# Tuning a minibinder against a prepilin-type protein

The target is a prepilin-type N-terminal cleavage/methylation domain-containing protein from an unclassified Synechococcus.

Target sequence: MTLSEVLVSAVILAISTQTSLHSWSRITATSQRQTALQRALLQADQQLLAARRLLRRSPAAGCALSPEHLDQQLAPLLPQTPGLQRSWQQDPLAGGLWLRVAVEAGADQPPLQRRLLLTAAGLGLCSPAQA

Starting binder sequence: SFHFLYDLLGFSLFVQAGYRAIQRALDDLEEENNEDNDDENAEEQRYRFREVQNAIRGFQERVLRKLVKYFREFFEFLEDALHN

Modelled complex:
């Protein structure tokens, strides 16, 4: 192999390596971001389902679904998840209460948000025949 | 030798194509996670994400093995050129 062939091979090898390392770094960062998002999604879904399950079994919830009383009663019974925040918003037009969960998904990303509409009729707490 | 250069150029193209395919798959998953309305497919999304991560790991291992191989061959070649 001549000296010029060695030089060309070294340049091509250097470019290939640099390109591979750049792509490797980008793929790794994206994969880590996606892992954090998937964890946050699982945690949010666990919260929403746990809240729905507790409300379905709670006689103290009643038909009125008051936001302040519900959070005080439910918060100690719900899964303890760091970086998770709950908020409740009453929606009289839909006849229920929105539970919004925001979960931290990493330092470089906005929190993952999920919401669920909770109605007394949908939870089976109030029969239409009781009207 | 042209054989080594040809193999190295083919490897570079293979690496570029593979990383582009992986990046597209990750971007598609990110778009699906950002869509607000679909709680019913969460199990399927976790399965697909795990499948993509396994593919990334396998591809990265193959790329690393090939890079080590090509660097070893290049240094052996260089050593022969310097001693002969």
């Amino acid at each position: 192999m001549t000296l010029s062939e060695v030089l060309v091979s070294a340049v091509i090898l250097a470019i290939s390596t640099q390109t591979s390392l750049h792509s490797w770094s980008r793929i790794t960062a994206t994969s880590q971001r996606q892992t954090a998002l998937q964890r946050a999604l699982l945690q949010a879904d666990q919260q929403l389902l746990a809240a729905r399950r507790l409300l379905r079994r709670s006689p103290a919830a009643g038909c009125a679904l008051s936001p302040e009383h519900l959070d005080q009663q439910l918060a100690p019974l719900l899964p303890q998840t760091p970086g998770l925040q709950r908020s409740w918003q009453q929606d009289p037009l839909a006849g229920g209460l929105w539970l919004r969960v925001a979960v931290e998904a990493g330092a470089d990303q906005p929190p993952l948000q999920r919401r669920l509409l909770l109605t007394a009729a949908g939870l089976g707490l109030c029969s239409p025949a009781q009207a | 030798s042209f054989h080594f250069l040809y193999d190295l150029l083919g490897f570079s193209l293979f690496v570029q194509a593979g990383y582009r395919a992986i990046q597209r798959a990750l971007d598609d998953l990110e778009e699906e996670n950002n869509e607000d309305n679909d709680d019913e497919n969460a199990e399927e999304q976790r399965y697909r994400f795990r499948e993509v991560q396994n593919a990334i790991r396998g591809f990265q291992e193959r790329v690393l093995r090939k890079l080590v191989k090509y660097f070893r061959e290049f240094f052996e070649f260089l050593e022969d050129a310097l001693h002969n």

All structures and outcomes here are computed predictions, none confirmed by experiment.

## Trial 1: L5T+Q23I

L5T+Q23I ranks about level with the start, which remains the working design. On the binder's first helix, T5 trades leucine's packing against target V8 and S9 for a hydrogen bond to S9. I23 rests on target R26, which the glutamine only grazed. Small gains and losses may be cancelling.

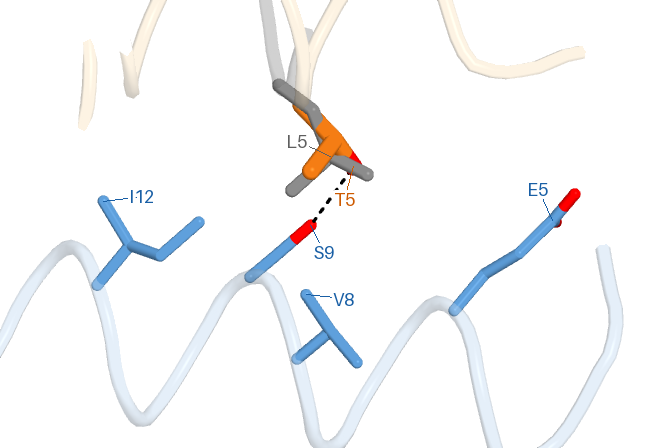
L5T beside target E5, V8, S9 and I12, with the old side chain gray, the new one orange and target residues blue. The close-ups each come from a single predicted structure, whose polar contacts are dashed; some don't hold up in repeat predictions, and the text doesn't count them.

## Trial 2: V15Q+L26W

Predicted affinity hardly moves with V15Q+L26W, and neither substitution is kept. Q15 gives up packing on target S20 and hydrogen-bonds to the S16 backbone. The larger W26 spreads from target T30 onto S31 and Q34, but binder Q53 loses its hydrogen bond to target T35, perhaps offsetting the extra coverage.

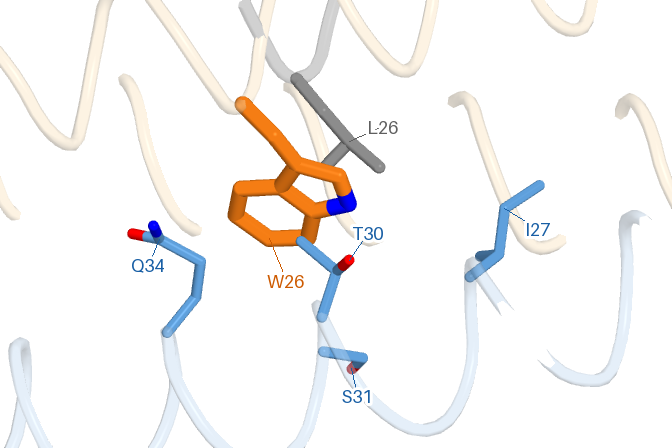
L26W with target I27, T30, S31 and Q34.

## Trial 3: L8D

L8D is a predicted loss and is dropped. Binder L8 lies against target I12 and L13, whereas the aspartate variant cannot be placed reliably. The likely reason is that a short, charged side chain is costly to strip of water and offers these hydrophobic residues little in return.

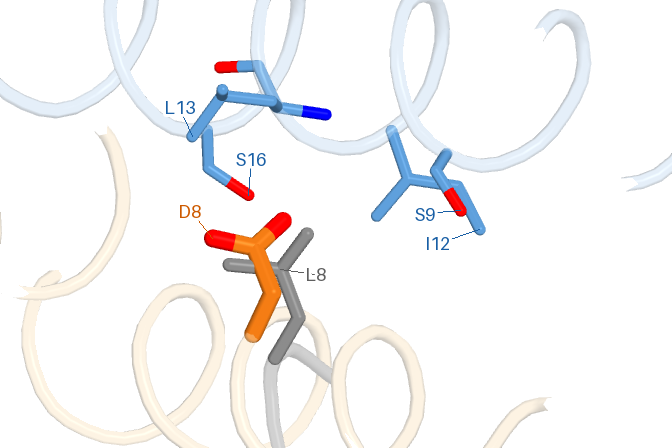
L8D, laid onto the earlier design's pose, with target S9, I12, L13 and S16.

## Trial 4: R46E+L67A

With R46E+L67A the design ranks lower, so the pair is discarded. Both sit on the binder's second helix, where R46 only brushes target Q38 and L42, and L67 skims target T17 and S20. The variant has no dependable docking position, and such light contacts do not explain the loss.

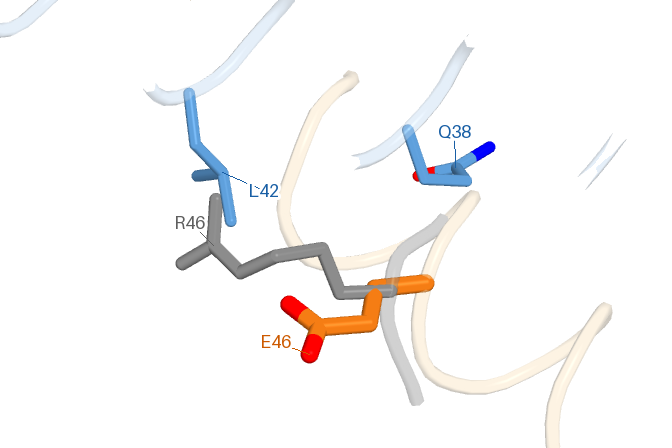
R46E near target Q38 and L42.

## Trial 5: F77N

F77N brings a predicted gain and enters the working design. Near the end of the second helix, asparagine touches target M1 just as phenylalanine did. The new packing is elsewhere, with binder L78 on target V6 and binder L8 on target S9. Removing the bulky ring may let this end settle closer.

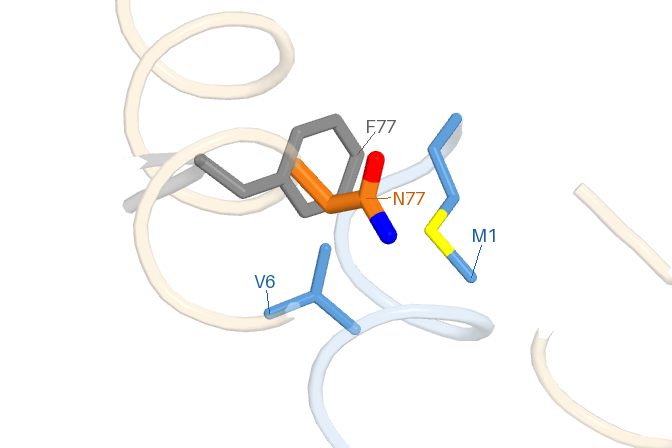
F77N with target M1 and V6.

## Trial 6: A42T

A42T leaves the ranking essentially unchanged and is not retained. The second-helix alanine has no lasting contact with the target, while threonine reaches target L41. That small added contact seems to count for little.

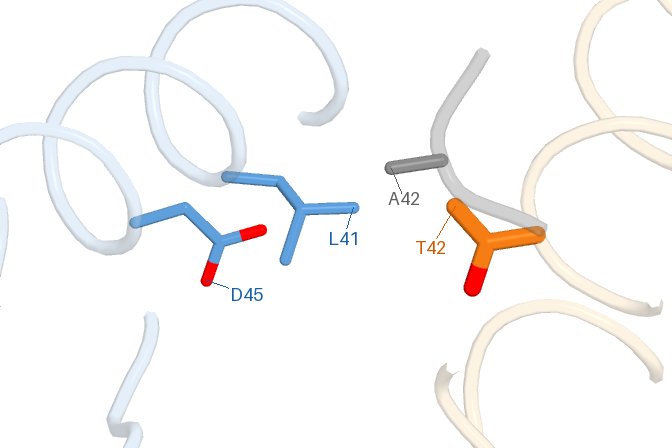
A42T beside target L41 and D45.

## Trial 7: D39G+F49L

The modelled interface improves with D39G+F49L, and both are carried forward. In the binder's loop, glycine removes a negative charge close to target D45. On the second helix, L49 keeps only target Q34 from the ring's footprint on Q34, T35 and Q38, and binder R46 now leans on Q38. Relief of repulsion and a better fit are both plausible, but the trial cannot separate them.

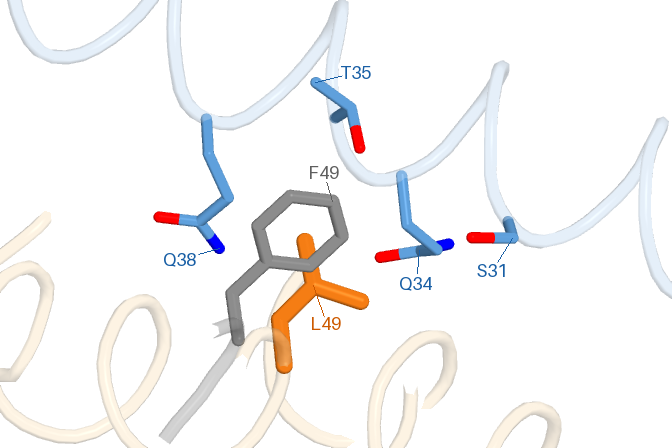
F49L with target S31, Q34, T35 and Q38.

## Trial 8: Y19I+R46F

Predicted affinity falls with Y19I+R46F, and the working design stands. Binder Y19, midway along the first helix, covers target S20, S23, W24 and I27, while isoleucine reaches only S23 and I27. F46 still lies against target Q38, which gains backbone hydrogen bonds from binder positions 45 and 46. Either the shorter, branched residue at 19 or the replacement of arginine could be responsible.

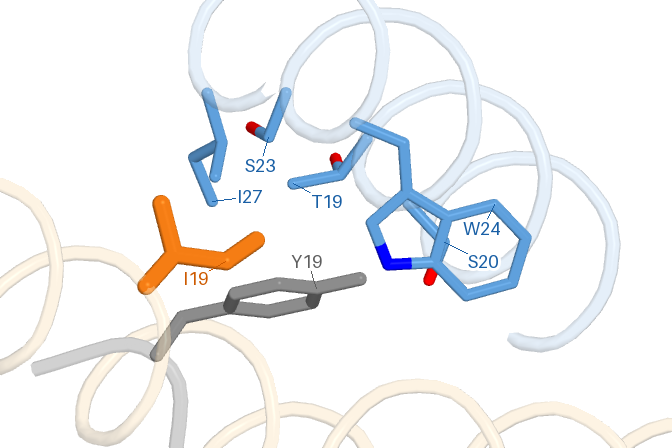
Y19I with target T19, S20, S23, W24 and I27.

## Trial 9: A42K

A42K makes no appreciable difference to predicted affinity and is set aside. Where alanine hardly reached the target, lysine runs along target L41 and forms a salt bridge with D45. Distant packing shifts both ways, with binder L64 meeting target W24 and binder L9 leaving target I12, for example. As with threonine, extra contact at position 42 brings no net benefit.

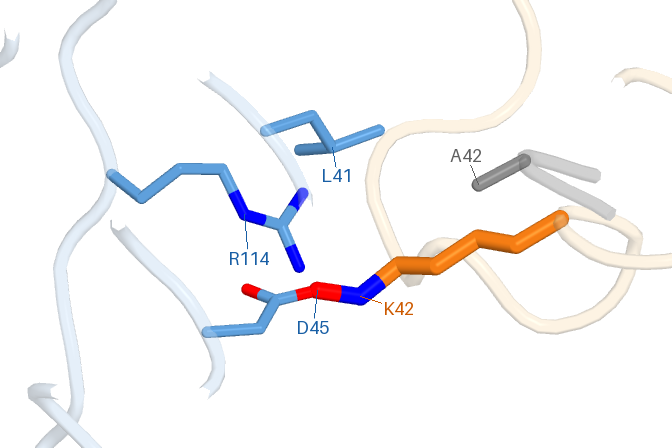
A42K with target L41, D45 and R114.

## Trial 10: F4L+L8I+G39D+F74I

F4L+L8I+G39D+F74I ranks alongside the working design and does not replace it. L4 holds target M1 but loses S9, and I8 shifts from target S9 and I12 to I12 and L13. I74 retains target S9 and A10 while releasing V6 and L13, and D39 restores the like charge near target D45. New contacts, including binder S12 to target S16 and binder Y70 on target L13, may compensate.

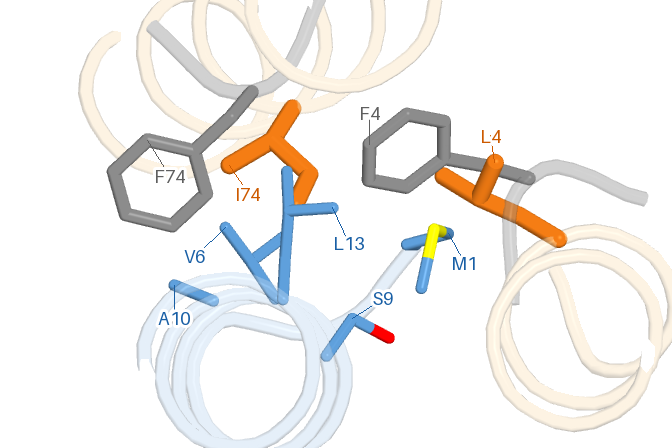
F74I and F4L with target M1, V6, S9, A10 and L13.

## Trial 11: L5R+Q60I

The L5R+Q60I variant is less likely to bind, by the model, and is rejected. R5 forms a salt bridge with target E5 and touches I12, but abandons leucine's packing on target M1, V8 and S9. I60 stays against target W24, joined by binder V63 and L64. An exposed ion pair may be a poor exchange for the leucine's fit, though I60 could also contribute.

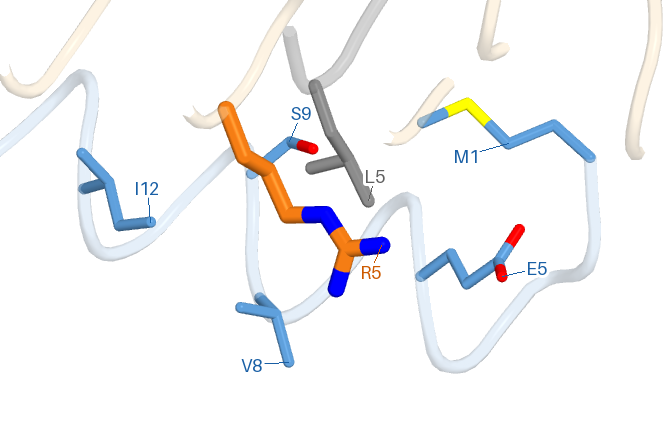
L5R with target M1, E5, V8, S9 and I12.

## Trial 12: F4L+F11I

F4L+F11I produces a large predicted loss and goes no further. L4 again loses target S9, and I11 makes no stable contact where phenylalanine rested on target S16. On the other helix, binder F74 leaves target L13 and binder L78 leaves target V6. Because F4L is tolerated in trial 10, albeit in different company, suspicion falls on F11I or on removing both rings together.

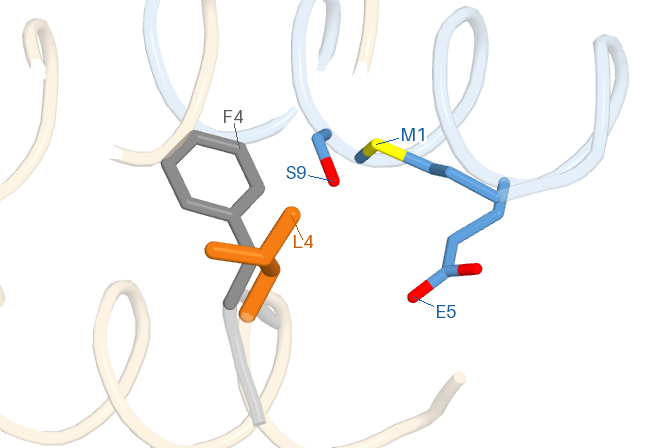
F4L with target M1, E5 and S9.

## Trial 13: F4Y+I56V

The ranking holds steady with F4Y+I56V, which is not adopted. Y4 preserves the ring's contacts with target M1 and S9, and V56, on the second helix, still meets target I27. Both substitutions are conservative, which fits the result.

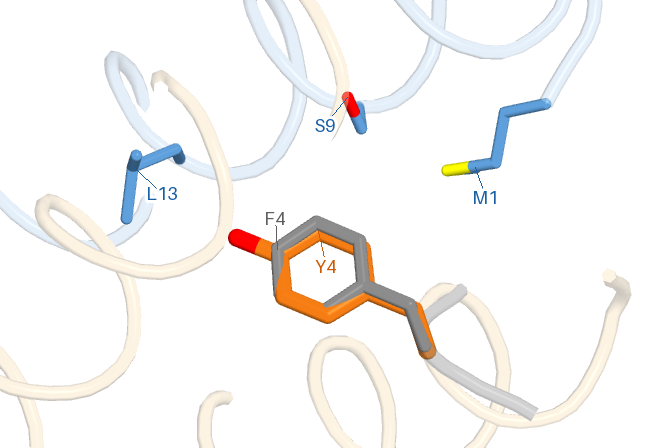
F4Y with target M1, S9 and L13.

## Trial 14: E30H+N34R+I56Q+F74L

Predicted affinity rises with E30H+N34R+I56Q+F74L, and this becomes the working design. Late in the first helix, H30 exchanges a salt bridge to target R33 for a hydrogen bond to target Q34. Binder N34 had no steady partner, but the longer arginine reaches a target loop, hydrogen-bonding to Q109 and the backbone of P110 and P111.

Q56 remains on target I27, and L74 keeps target S9, A10 and L13 while losing V6. The new hold on the loop is an attractive explanation, although no substitution is tested alone.

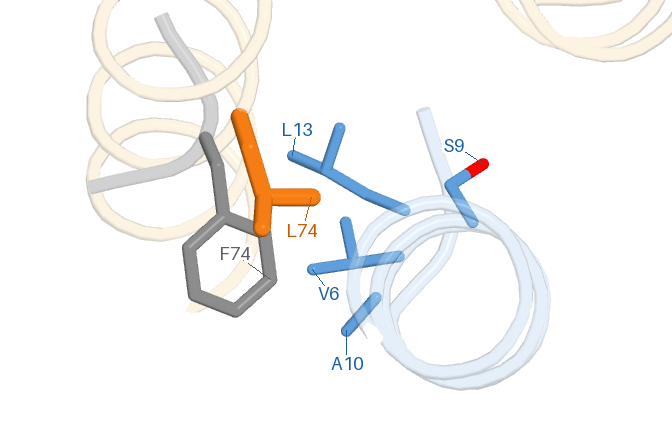
F74L with target V6, S9, A10 and L13.

## Trial 15: Y19S+L74R

The modelled interface deteriorates sharply with Y19S+L74R, which is discarded. No reliable binding arrangement emerges, so only the old contacts offer clues. Serine is probably too small to replace tyrosine against target S23, W24 and I27, and arginine brings a long, charged chain to leucine's site on target S9, A10 and L13. Either could undo the packing.

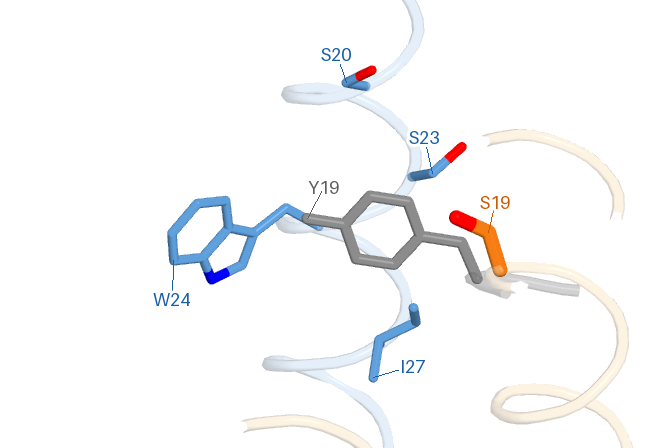
Y19S with target S20, S23, W24 and I27.

## Trial 16: Y19L+Q60E

Y19L+Q60E ranks higher, and both substitutions join the working design. L19 retains only target I27, while E60 keeps glutamine's packing on target W24 and adds a hydrogen bond, as suits a carboxylate facing an indole NH. Binder R34 also gains target L112, and binder N37 gains target R115. The tyrosine is thus dispensable in this setting, perhaps because leucine preserves a hydrophobic contact while glutamate secures the tryptophan.

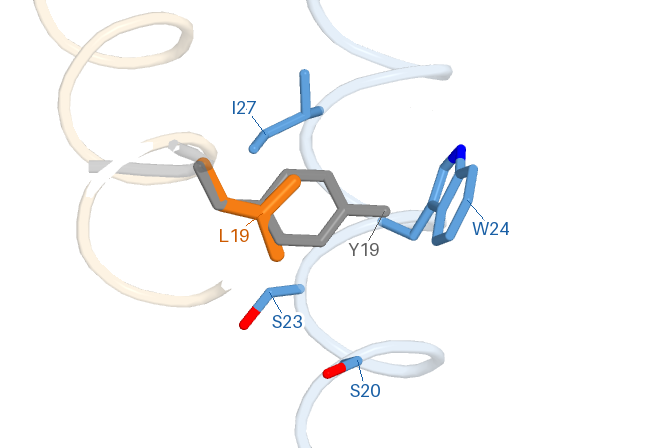
Y19L with target S20, S23, W24 and I27.

## Trial 17: N37E+L67F

N37E+L67F gives a predicted gain and is kept. In the binder's loop, E37 preserves the backbone-to-backbone hydrogen bond with target R115, adds salt bridges to target R100 and R115, and lies against Q113. On the second helix, L67 scarcely reached target L13 and T17, but phenylalanine covers both, along with S16 and S20. Matching charge and filling space could each help, and their shares are unresolved.

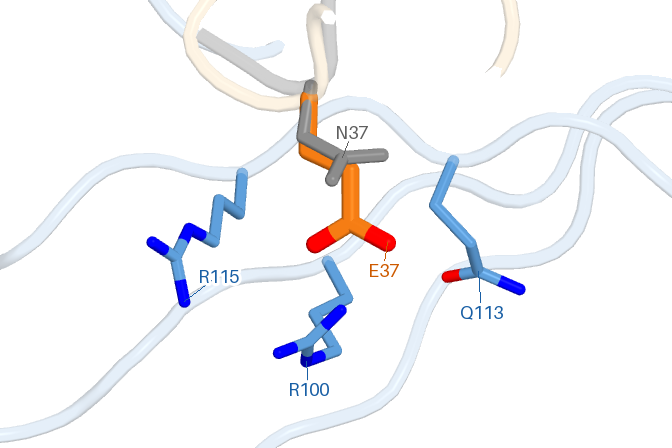
N37E with target R100, Q113 and R115.

## Trial 18: L8R+D36N+L49A+Q56R

L8R+D36N+L49A+Q56R ranks lower and is not taken up. R8 keeps target L13 but loses I12, and A49 gives up leucine's packing on target Q34 and Q38. Loop position 36 stays marginal, while R56 gains packing on target I27 and a hydrogen bond to S31. The loss echoes trial 3, where a charge also replaces L8, although shortening residue 49 may matter too.

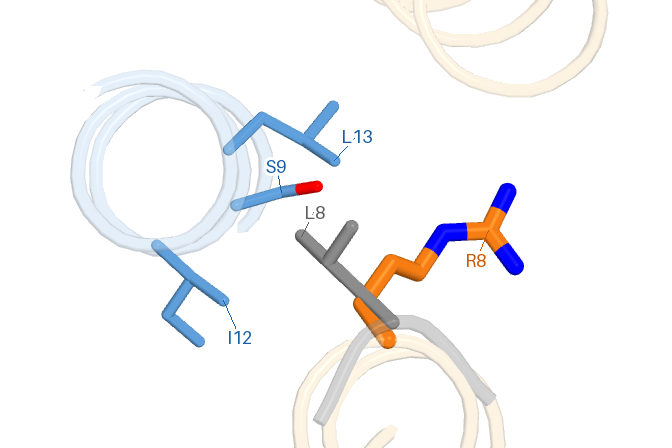
L8R with target S9, I12 and L13.

## Trial 19: L19K+E37D+D38N+E60M

Predicted affinity falls steeply with L19K+E37D+D38N+E60M, leaving the working design in place. The shorter D37 loses the salt bridges to target R100 and R115, and neutral N38 loses its own to R115. Both make backbone hydrogen bonds with target R114 instead. M60 touches target W24 without the hydrogen bond. K19 contacts more than leucine did, including target S23, but puts a charge beside target W24 and I27. The broken salt bridges are a likely contributor, though not isolated here.

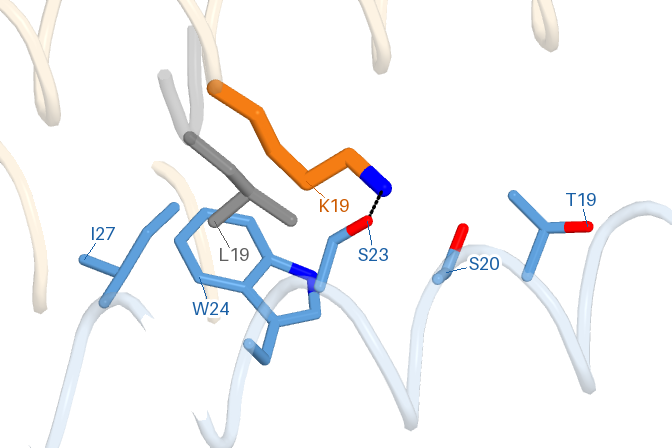
L19K with target T19, S20, S23, W24 and I27.

## The final design

The best design comes from trial 17 and ranks far higher than the start. It carries Y19L+E30H+N34R+N37E+D39G+F49L+I56Q+Q60E+L67F+F74L+F77N.

Final binder sequence: SFHFLYDLLGFSLFVQAGLRAIQRALDDLHEENREDEDGENAEEQRYRLREVQNAQRGFEERVLRKFVKYFRELFENLEDALHN

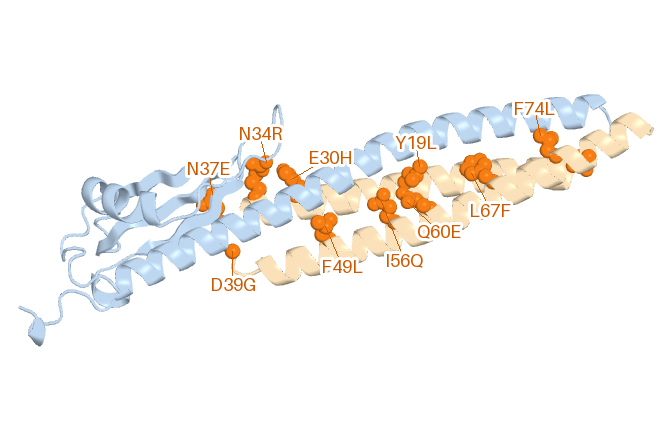
The whole final complex, with the target pale blue, the binder pale orange and side chains that differ from the start as orange spheres.

## What this target wants from a binder

Along the target's helix from V6 to S20, the predictions favor hydrophobic cover, supplied by binder F4, L5, L8 and L9 on one helix and F67, Y70, F71, L74 and L78 on the other. Nearby, asparagine is preferred to phenylalanine at binder position 77. Further along, the favored combination is binder L19 against target I27, with binder E60 accepting a hydrogen bond from target W24.

Beyond that, the preferred contacts turn largely polar. Binder H30, N33 and Q53 hydrogen-bond to target Q34, Q38 and T35, respectively, and binder R34 reaches the target's P110 loop. Acidic binder residues E37 and D38 pair with target R115, with E37 also reaching R100.

The predictions disfavor aspartate at binder position 8. Less certainly, since these substitutions come in groups, they argue against positive charges at 5, 8, 19 or 74, serine at 19, losing both rings at 4 and 11, and shortening E37 while neutralizing D38. Extra contacts at position 42 bring no predicted gain.